User: The target is an MmcQ/YjbR family DNA-binding protein from Enterococcus diestrammenae, possibly just one domain of it.

Target sequence: MLQRAVVSEYISTNFGTSEDFLFEKHPSFGVFRHPISGKWFGVLMEIPRRKLYVSEADDEDIVILNVKINPELGEILRNKPGIYAAYHMNKQHWVSLDLSQLSELSEVVQLVEDSFKLTR

Starting minibinder sequence: MLTKREQGIQQKKAVHKFGSAFQENLEDALADPSVSEEDKKTFIKIVDDIFSVLDAFEDVLGVH

The predicted pose of the binder on its target:
């Protein structure tokens, strides 16, 4: 599975920003803000599996990365393994990437780059 | 008339849409230099509380 720290370091190093931990009651929610616009282009969260997987008996926490998408591509993206309608975010403009179903950083790079461009 | 499963799905969708609107408002407020730091902290707390309430509400309504 792709580790949270690997994704966080990639985004911080390549996009000139750092993870903001804004929420006292949700301390695992880390927000990446575009350095020019201040808009959110990535949100790392640790959530129970049941929040993404409707019929799960095991409710271990997973790490997701929320990114902005072009809404015209939403159905295509959500049909890919490990990509779901966004948790807590606008489902037309965001998707959630389940890092437990990914093995390599290269699987998220294009989506993060696209999200950064969309948030300028 | 909706089944209980369909009603639960519609209720979850409505709750989620409500929560995402508050998140979007927070995002805009944090990017707005005219919003005071005190007001930004207040919006963060409100959205943090809303996330907690929605998580609990979703758990209760997920069967209905």
């Amino acid at each position: 599975m792709l580790q949270r720290a690997v994704v966080s370091e990639y985004i911080s190093t390549n996009f000139g920003t750092s993870e903001d931990f804004l929420f006292e009651k949700h301390p695992s929610f880390g927000v990446f803000r575009h350095p020019i616009s201040g808009k959110w282009f990535g949100v790392l969260m640790e959530i129970p599996r049941r929040k993404l997987y409707v019929s799960e008996a095991d409710d271990e926490d997973i790490v997701i990365l929320n990114v902005k998408i072009n809404p015209e591509l939403g159905e295509i993206l959500r049909n890919k393994p490990g990509i779901y309608a966004a948790y807590h975010m606008n489902k037309q403009h965001w998707v959630s990437l389940d890092l437990s179903q990914l093995s390599e950083l290269s699987e998220v790079v294009q989506l993060v780059e696209d999200s950064f461009k969309l948030t300028r | 008339m909706l089944t209980k499963r369909e009603q639960g799905i519609q209720q979850k969708k409505a709750v989620h849409k409500f929560g995402s609107a508050f998140q979007e408002n927070l995002e805009d407020a944090l990017a707005d230099p005219s919003v005071s730091e005190e007001d930004k902290k207040t919006f963060i707390k409100i959205v943090d509380d809303i996330f907690s309430v929605l998580d609990a509400f979703e758990d209760v309504l997920g069967v209905h």

What is the site like?

Model: It is mostly loops. The target presents an aromatic surface around Phe23, Phe29 and Trp40, a stretch from Tyr87 to Lys91, and basic residues including Lys25, Lys39, Arg50 and Lys51. The binder lays two helices across them. All structures here, and every gain, loss or tie, are computational estimates rather than measurements.

User: With the starting binder as the template, what do E24Q and A31L do in helix 1?

Model: Predicted affinity is about the same, so the template stays. The binder's Gln24 gives up glutamate's hydrogen bond to target Asn90. Leu31 reaches beyond target Gly38 to Lys39, but the binder's Asp28 loses its salt bridge to that lysine. Gains and losses may cancel.

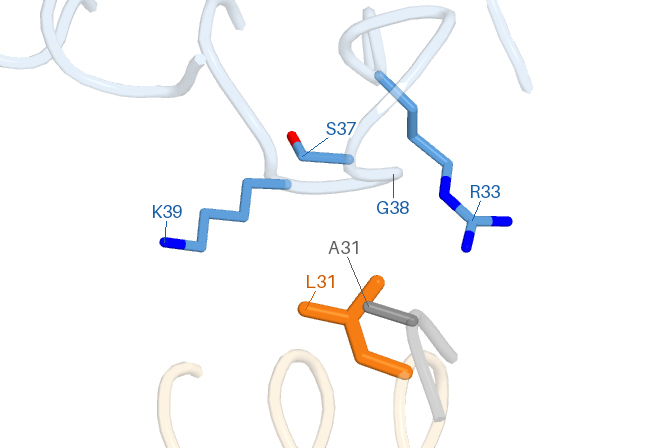
A31L near target Gly38 and Lys39, with the old side chain gray, the new one orange and target residues blue. Throughout, dashed lines are the polar contacts of just the one model drawn; the description keeps to bonds found in a majority of the models.

User: What about Q23N in helix 1 with D48Q in helix 2?

Model: The design underperforms badly in silico and cannot be placed reliably. In the template, Gln23 rests against target Trp40 and Met89, while Asp48 hydrogen-bonds to target His26 and the backbone of Glu24 and Lys25. A short carboxylate suits backbone NH groups, so longer, neutral glutamine may fit poorly, though either swap could be responsible.

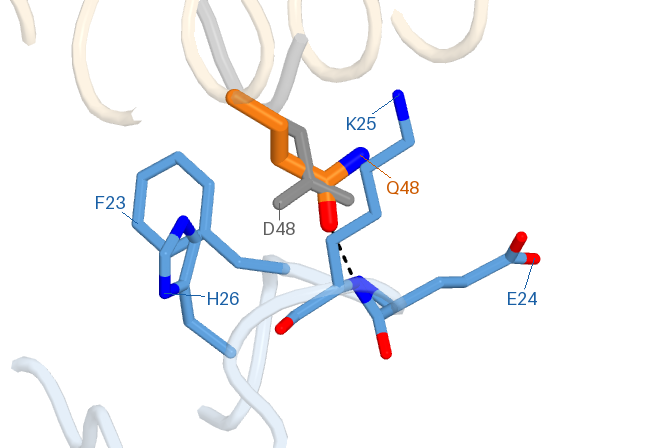
D48Q beside target Phe23, Glu24, Lys25 and His26.

User: And D48V with D49Q, neighbors in helix 2?

Model: Computed binding goes down, and the binding mode is uncertain. Valine's side chain cannot make Asp48's hydrogen bonds, and glutamine lacks the charge behind Asp49's salt bridge to target Lys25. Removing both acids plausibly loosens the hold on this loop.

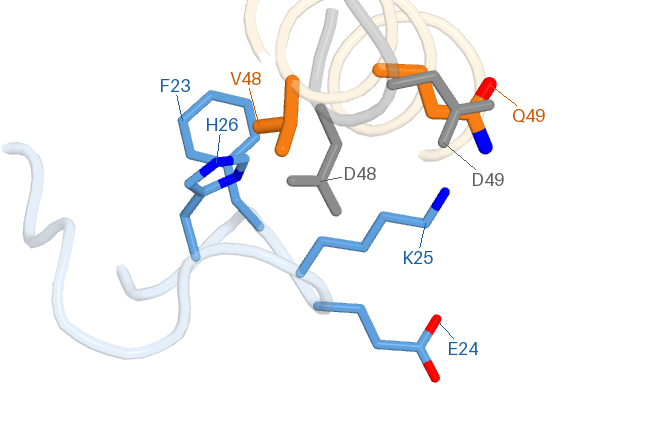
D48V and D49Q near target Glu24, Lys25 and His26, with the variant laid onto the earlier pose.

User: How does D48F fare with D55T, further along that helix?

Model: It is far inferior by the score, with no dependable pose. Phenylalanine puts a bulky ring where Asp48 makes polar contacts. Threonine is uncharged and may not reproduce Asp55's hydrogen bonds to target Tyr87 and His88. Their separate effects are unknown.

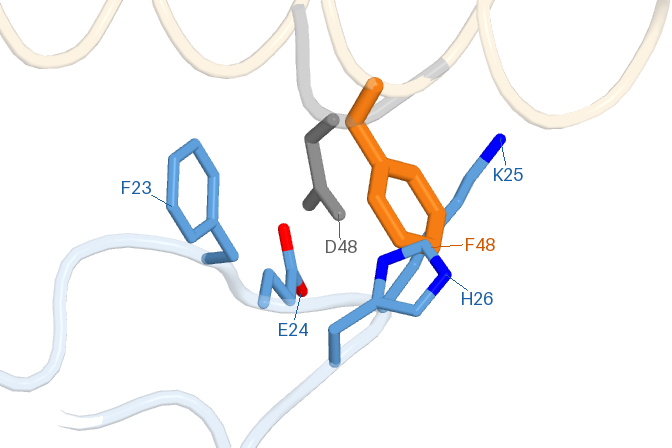
D48F near target Phe23, Lys25 and His26, with the variant laid onto the earlier pose.

User: Suppose E24Q is paired with D55P?

Model: That is predicted to impair binding severely, and no trustworthy complex emerges. E24Q also appears in the earlier neutral design, so suspicion falls on proline. It removes Asp55's carboxylate and may distort helix 2 where the binder's backbone hydrogen-bonds to target Lys51.

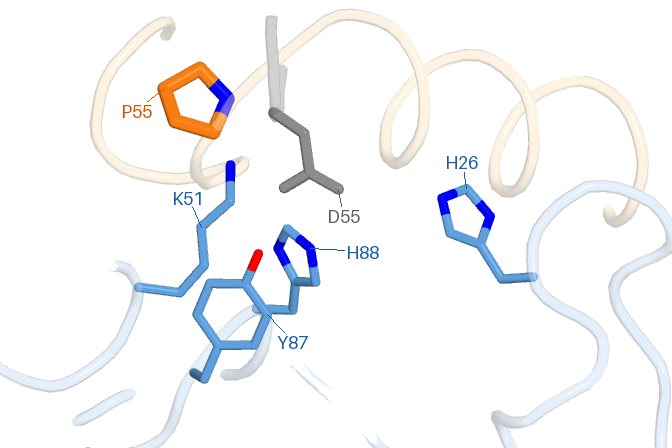
D55P among target His26, Lys51, Tyr87 and His88.

User: What happens with L26F in helix 1 and D55L?

Model: Predicted affinity is much lower, and the placement is unresolved. The template's Leu26 nestles against target Phe23 and Trp40, where a ring could be too large. Leucine at 55 favors a helix but offers no side-chain hydrogen bonds, suggesting that helix stability alone is not enough there. Either swap may contribute.

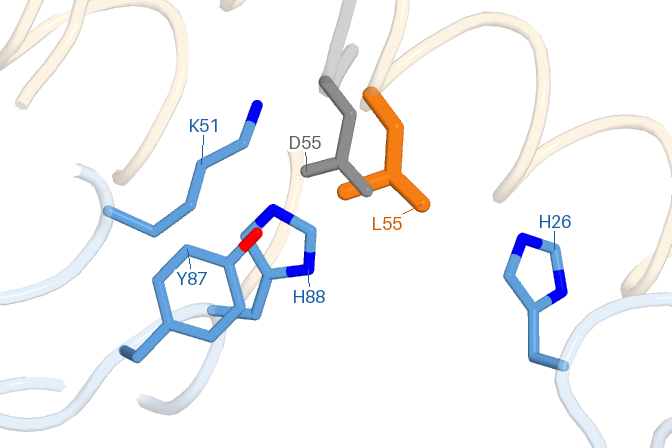
D55L beside target Lys51, Tyr87 and His88.

User: And Q23I with F51N, one in each helix?

Model: This design underperforms in silico, without a convincing pose. The template's Phe51 sits against target Phe23, Phe29 and His88, a surface that small, polar asparagine would cover poorly. Isoleucine also replaces flexible Gln23 with a branched side chain beside target Trp40 and Met89, so the cause is ambiguous.

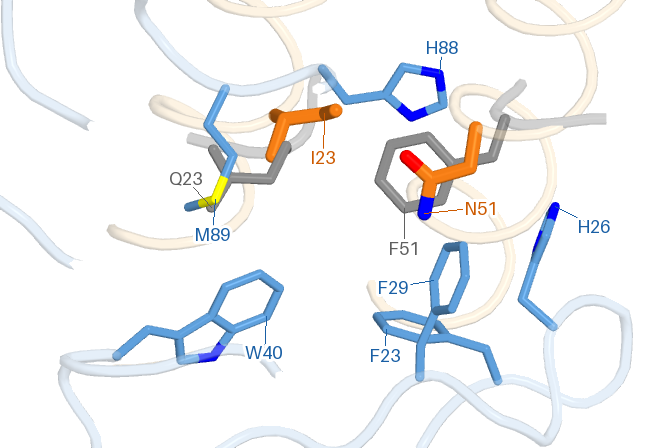
F51N and Q23I with target Phe23, Phe29, Trp40, His88 and Met89.

User: What does E27W do alone, in helix 1?

Model: Computed binding goes down. The template's Glu27 hydrogen-bonds to the backbone of target Trp40 and forms a salt bridge with Lys68. Tryptophan loses both and lies against target Phe23, Trp40 and Met89, while the binder's Gln23 loses touch with the latter two. The new nonpolar contact apparently fails to repay those losses.

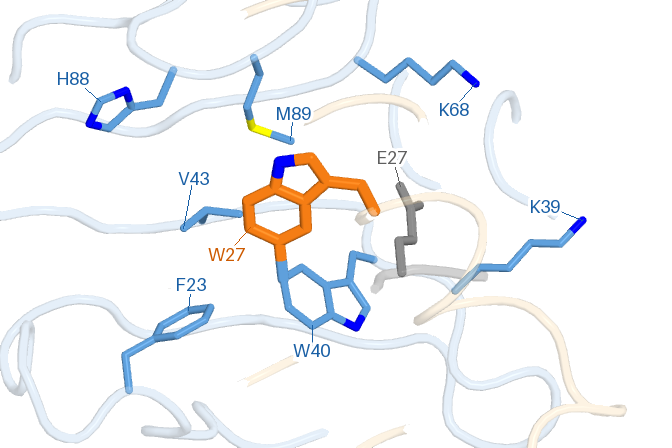
E27W near target Phe23, Trp40, Lys68 and Met89.

User: How about E27Y with D55H?

Model: It is much inferior by the score, and its position on the target is unclear. Both swaps replace a hydrogen-bonding acid with a ring, one facing target Trp40 and the other Tyr87 and His88. Tyrosine and histidine can hydrogen-bond too, but probably not with the same geometry.

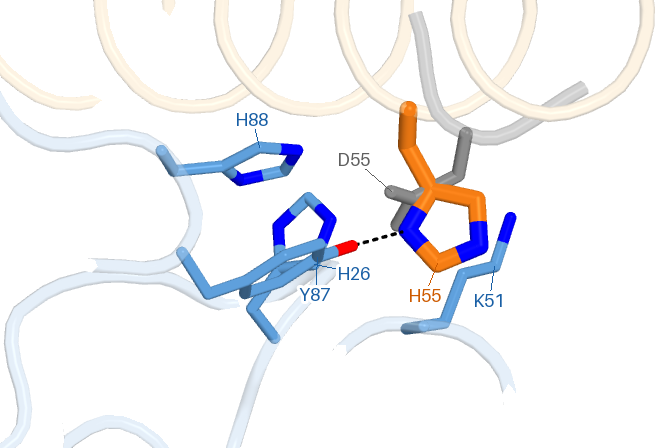
D55H among target His26, Lys51, Tyr87 and His88.

User: What comes of S20N, in helix 1?

Model: Predicted affinity is much higher, and this design becomes the template. Ser20 touches target Met89 and Asn90, whereas Asn20 rests against Asn90 alone. The binder's Glu24 loses its hydrogen bond to Asn90, while its Glu58 gains one to target Tyr87. An amide may suit this polar loop, but the contacts do not explain so large a gain.

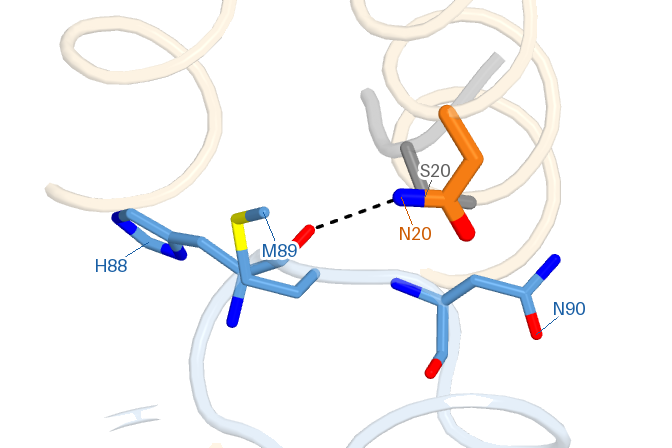
S20N beside target His88, Met89 and Asn90.

User: On that template, what about L30Y in helix 1 and H64W at the C-terminus?

Model: Together they are predicted to impair binding sharply. Tyr30 leans against target Arg33 but loses the backbone hydrogen bond that Leu30 makes to it. Trp64 finds no lasting partner, whereas His64 touches target Lys51 and Leu52. The binder's Glu27 also loses its bond to target Trp40's backbone, so the added bulk may unsettle the fit.

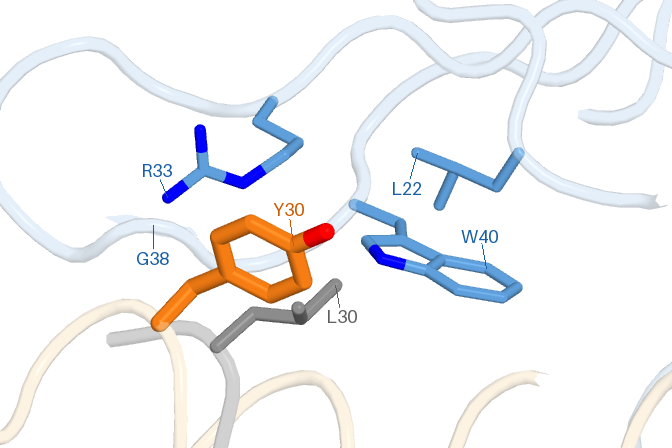
L30Y near target Arg33, Gly38 and Trp40.

User: And H16N with E27T, both in helix 1?

Model: Computed binding drops steeply. His16 hydrogen-bonds to the backbone of target His88 and Met89, but Asn16 makes no consistent contact. Thr27 still touches target Trp40 without bonding to its backbone, and the binder's Leu26 leaves target Phe23 and Trp40. Both replacements may simply be too short.

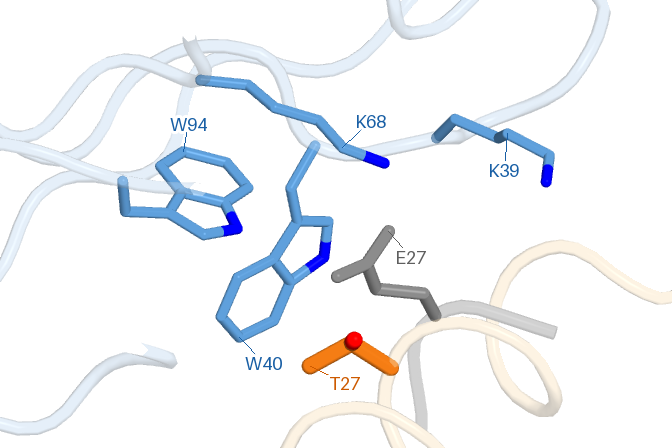
E27T near target Lys39, Trp40 and Lys68.

User: What does F51L do in helix 2?

Model: The design underperforms by a wide margin in silico. Leucine keeps contact with target Phe23, Phe29 and His88 but not His26, and the binder's His16 loses its hold on target His88 and Met89. Since this is a lone swap, hydrophobicity seems insufficient here: the broad, flat ring probably helps seat the binder.

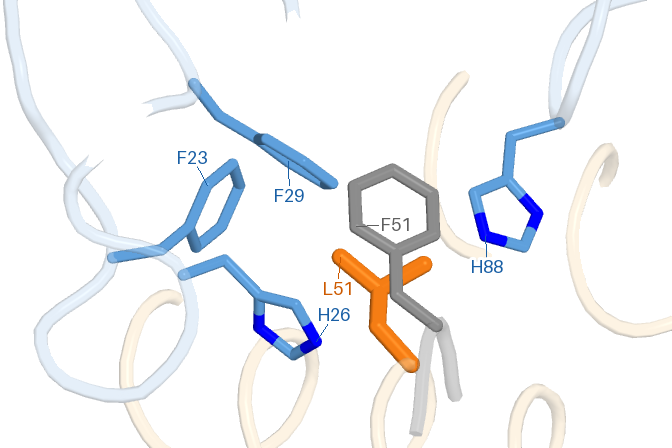
F51L among target Phe23, His26, Phe29 and His88.

User: How about E27Q with D49N?

Model: This pair is superior by the score and joins Asn20 in the template. Gln27 keeps the hydrogen bond to target Trp40's backbone and adds contact with Lys39. Asn49 replaces the salt bridge to target Lys25 with a hydrogen bond. The binder's Gln23 also gains a bond to target His88's backbone as His16 loses one. Amides preserve shape and hydrogen bonding, so charge appears dispensable at these positions, though neither swap can be credited alone.

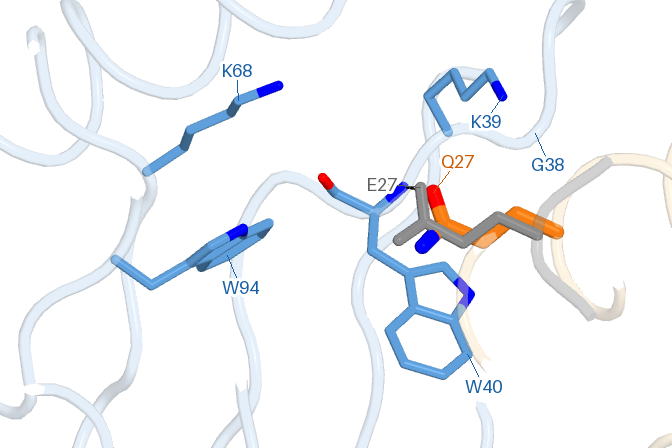
E27Q beside target Gly38, Lys39 and Trp40.

User: What if that position then takes Q27L?

Model: Predicted affinity is far lower. Leucine still touches target Trp40 but loses the hydrogen bond to its backbone and the contact with Lys39. The binder's His16 and Asn20 also lose backbone bonds to target Met89 and Asn90. As with tryptophan and threonine, the result suggests that touching Trp40 is no substitute for bonding to it.

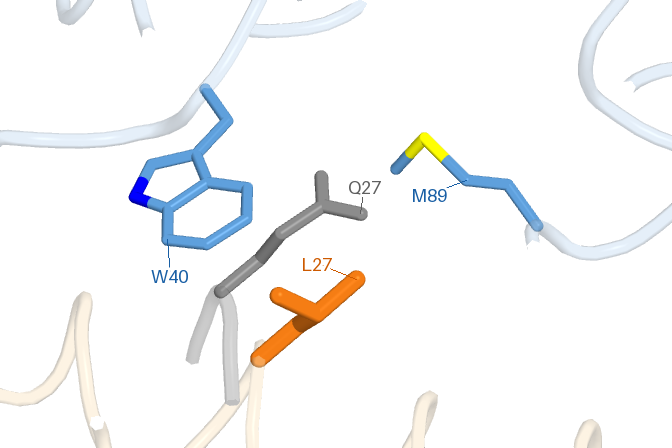
Q27L near target Trp40 and Met89, with the old binder laid onto the new pose.

User: And H16Q with H64N?

Model: They are predicted to improve binding, and both enter the template. Gln16 hydrogen-bonds to the backbone of target His88, where His16 bonds to that of Met89; glutamine perhaps has the reach that asparagine lacks. Asn64 trades histidine's contacts with target Leu52 and Tyr87 for hydrogen bonds to Lys91 and the backbone of Ala85. The gain, which could come from either swap, appears despite the binder's Lys12 now lying near the like charge of target Lys91.

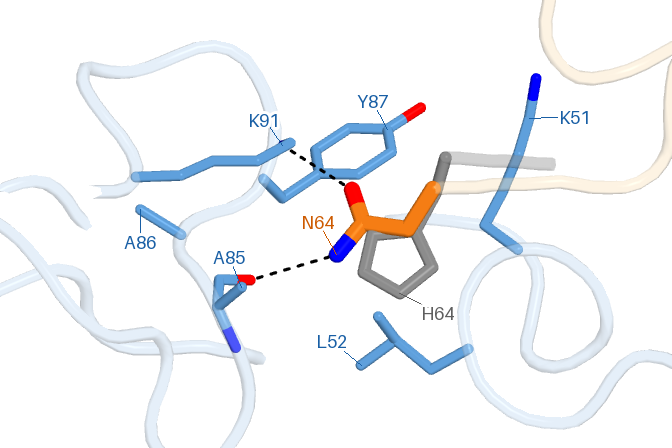
H64N near target Leu52, Ala85, Tyr87 and Lys91.

User: What about A31S in helix 1 with E58R in helix 2?

Model: Computed binding falls sharply, so the template stays. Ala31 only grazes target Ser37 and Gly38, while Ser31 hydrogen-bonds to Arg33 and Ser37's backbone. Arg58 bonds to the backbone of target Arg50 but forfeits Glu58's salt bridge to Lys51 and hydrogen bonds to Tyr87 and His88. Reversing the charge beside a basic patch is the likelier cause, though it is not isolated.

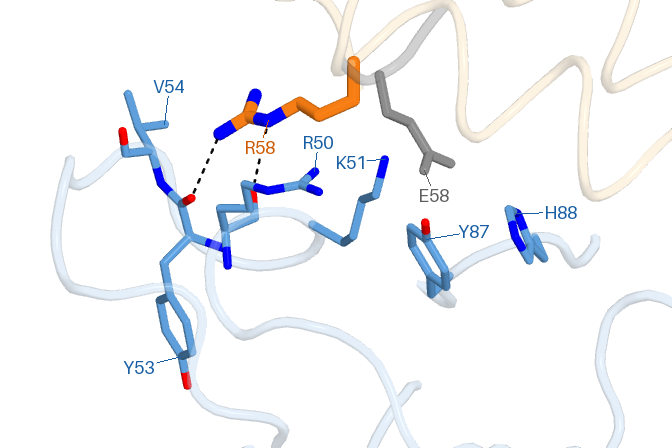
E58R among target Arg50, Lys51, Val54, Tyr87 and His88.

User: Which design comes out best overall?

Model: The one carrying H16Q, S20N, E27Q, D49N and H64N. It far outperforms the starting binder in silico, and its interface is modelled with confidence.

Final sequence: MLTKREQGIQQKKAVQKFGNAFQENLQDALADPSVSEEDKKTFIKIVDNIFSVLDAFEDVLGVN

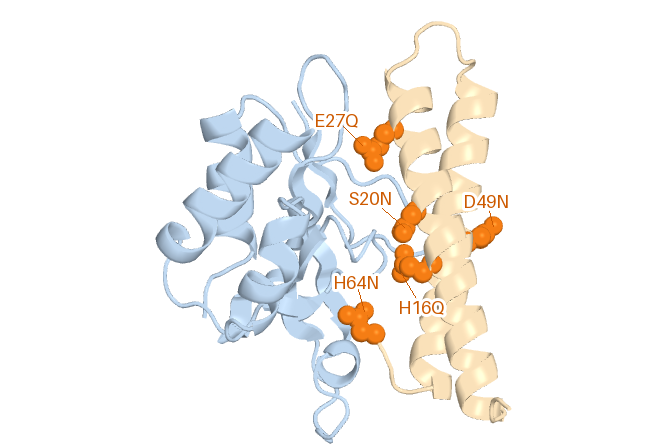
The final complex, with the target pale blue, the binder pale orange and side chains that differ from the start as orange spheres.

User: So what does this target want from a binder?

Model: The predictions favor a nonpolar center surrounded by well-placed hydrogen bonds. The binder's Leu26, Ile44, Val47 and Phe51 gather around target Phe23, and position 51 does best with its aromatic ring.

Along helix 1, they favor amides of suitable length: Asn20 at target Asn90, Gln16 and Gln23 at the backbone of His88, and Gln27 at the backbone of Trp40. Asn49 and Asn64 also fit, beside target Lys25 and Lys91. Only Asn20 shows its benefit as a lone swap.

On helix 2, they favor keeping Asp48 against the target's Glu24 to His26 loop, and Asp55 and Glu58 near Lys51, Tyr87 and His88, although that evidence comes from paired swaps.

Avoid leucine or tryptophan at 27 and a smaller side chain at 51. Be wary of bulky rings at 30 and 64, proline within helix 2, and positive charge facing target Arg50 and Lys51.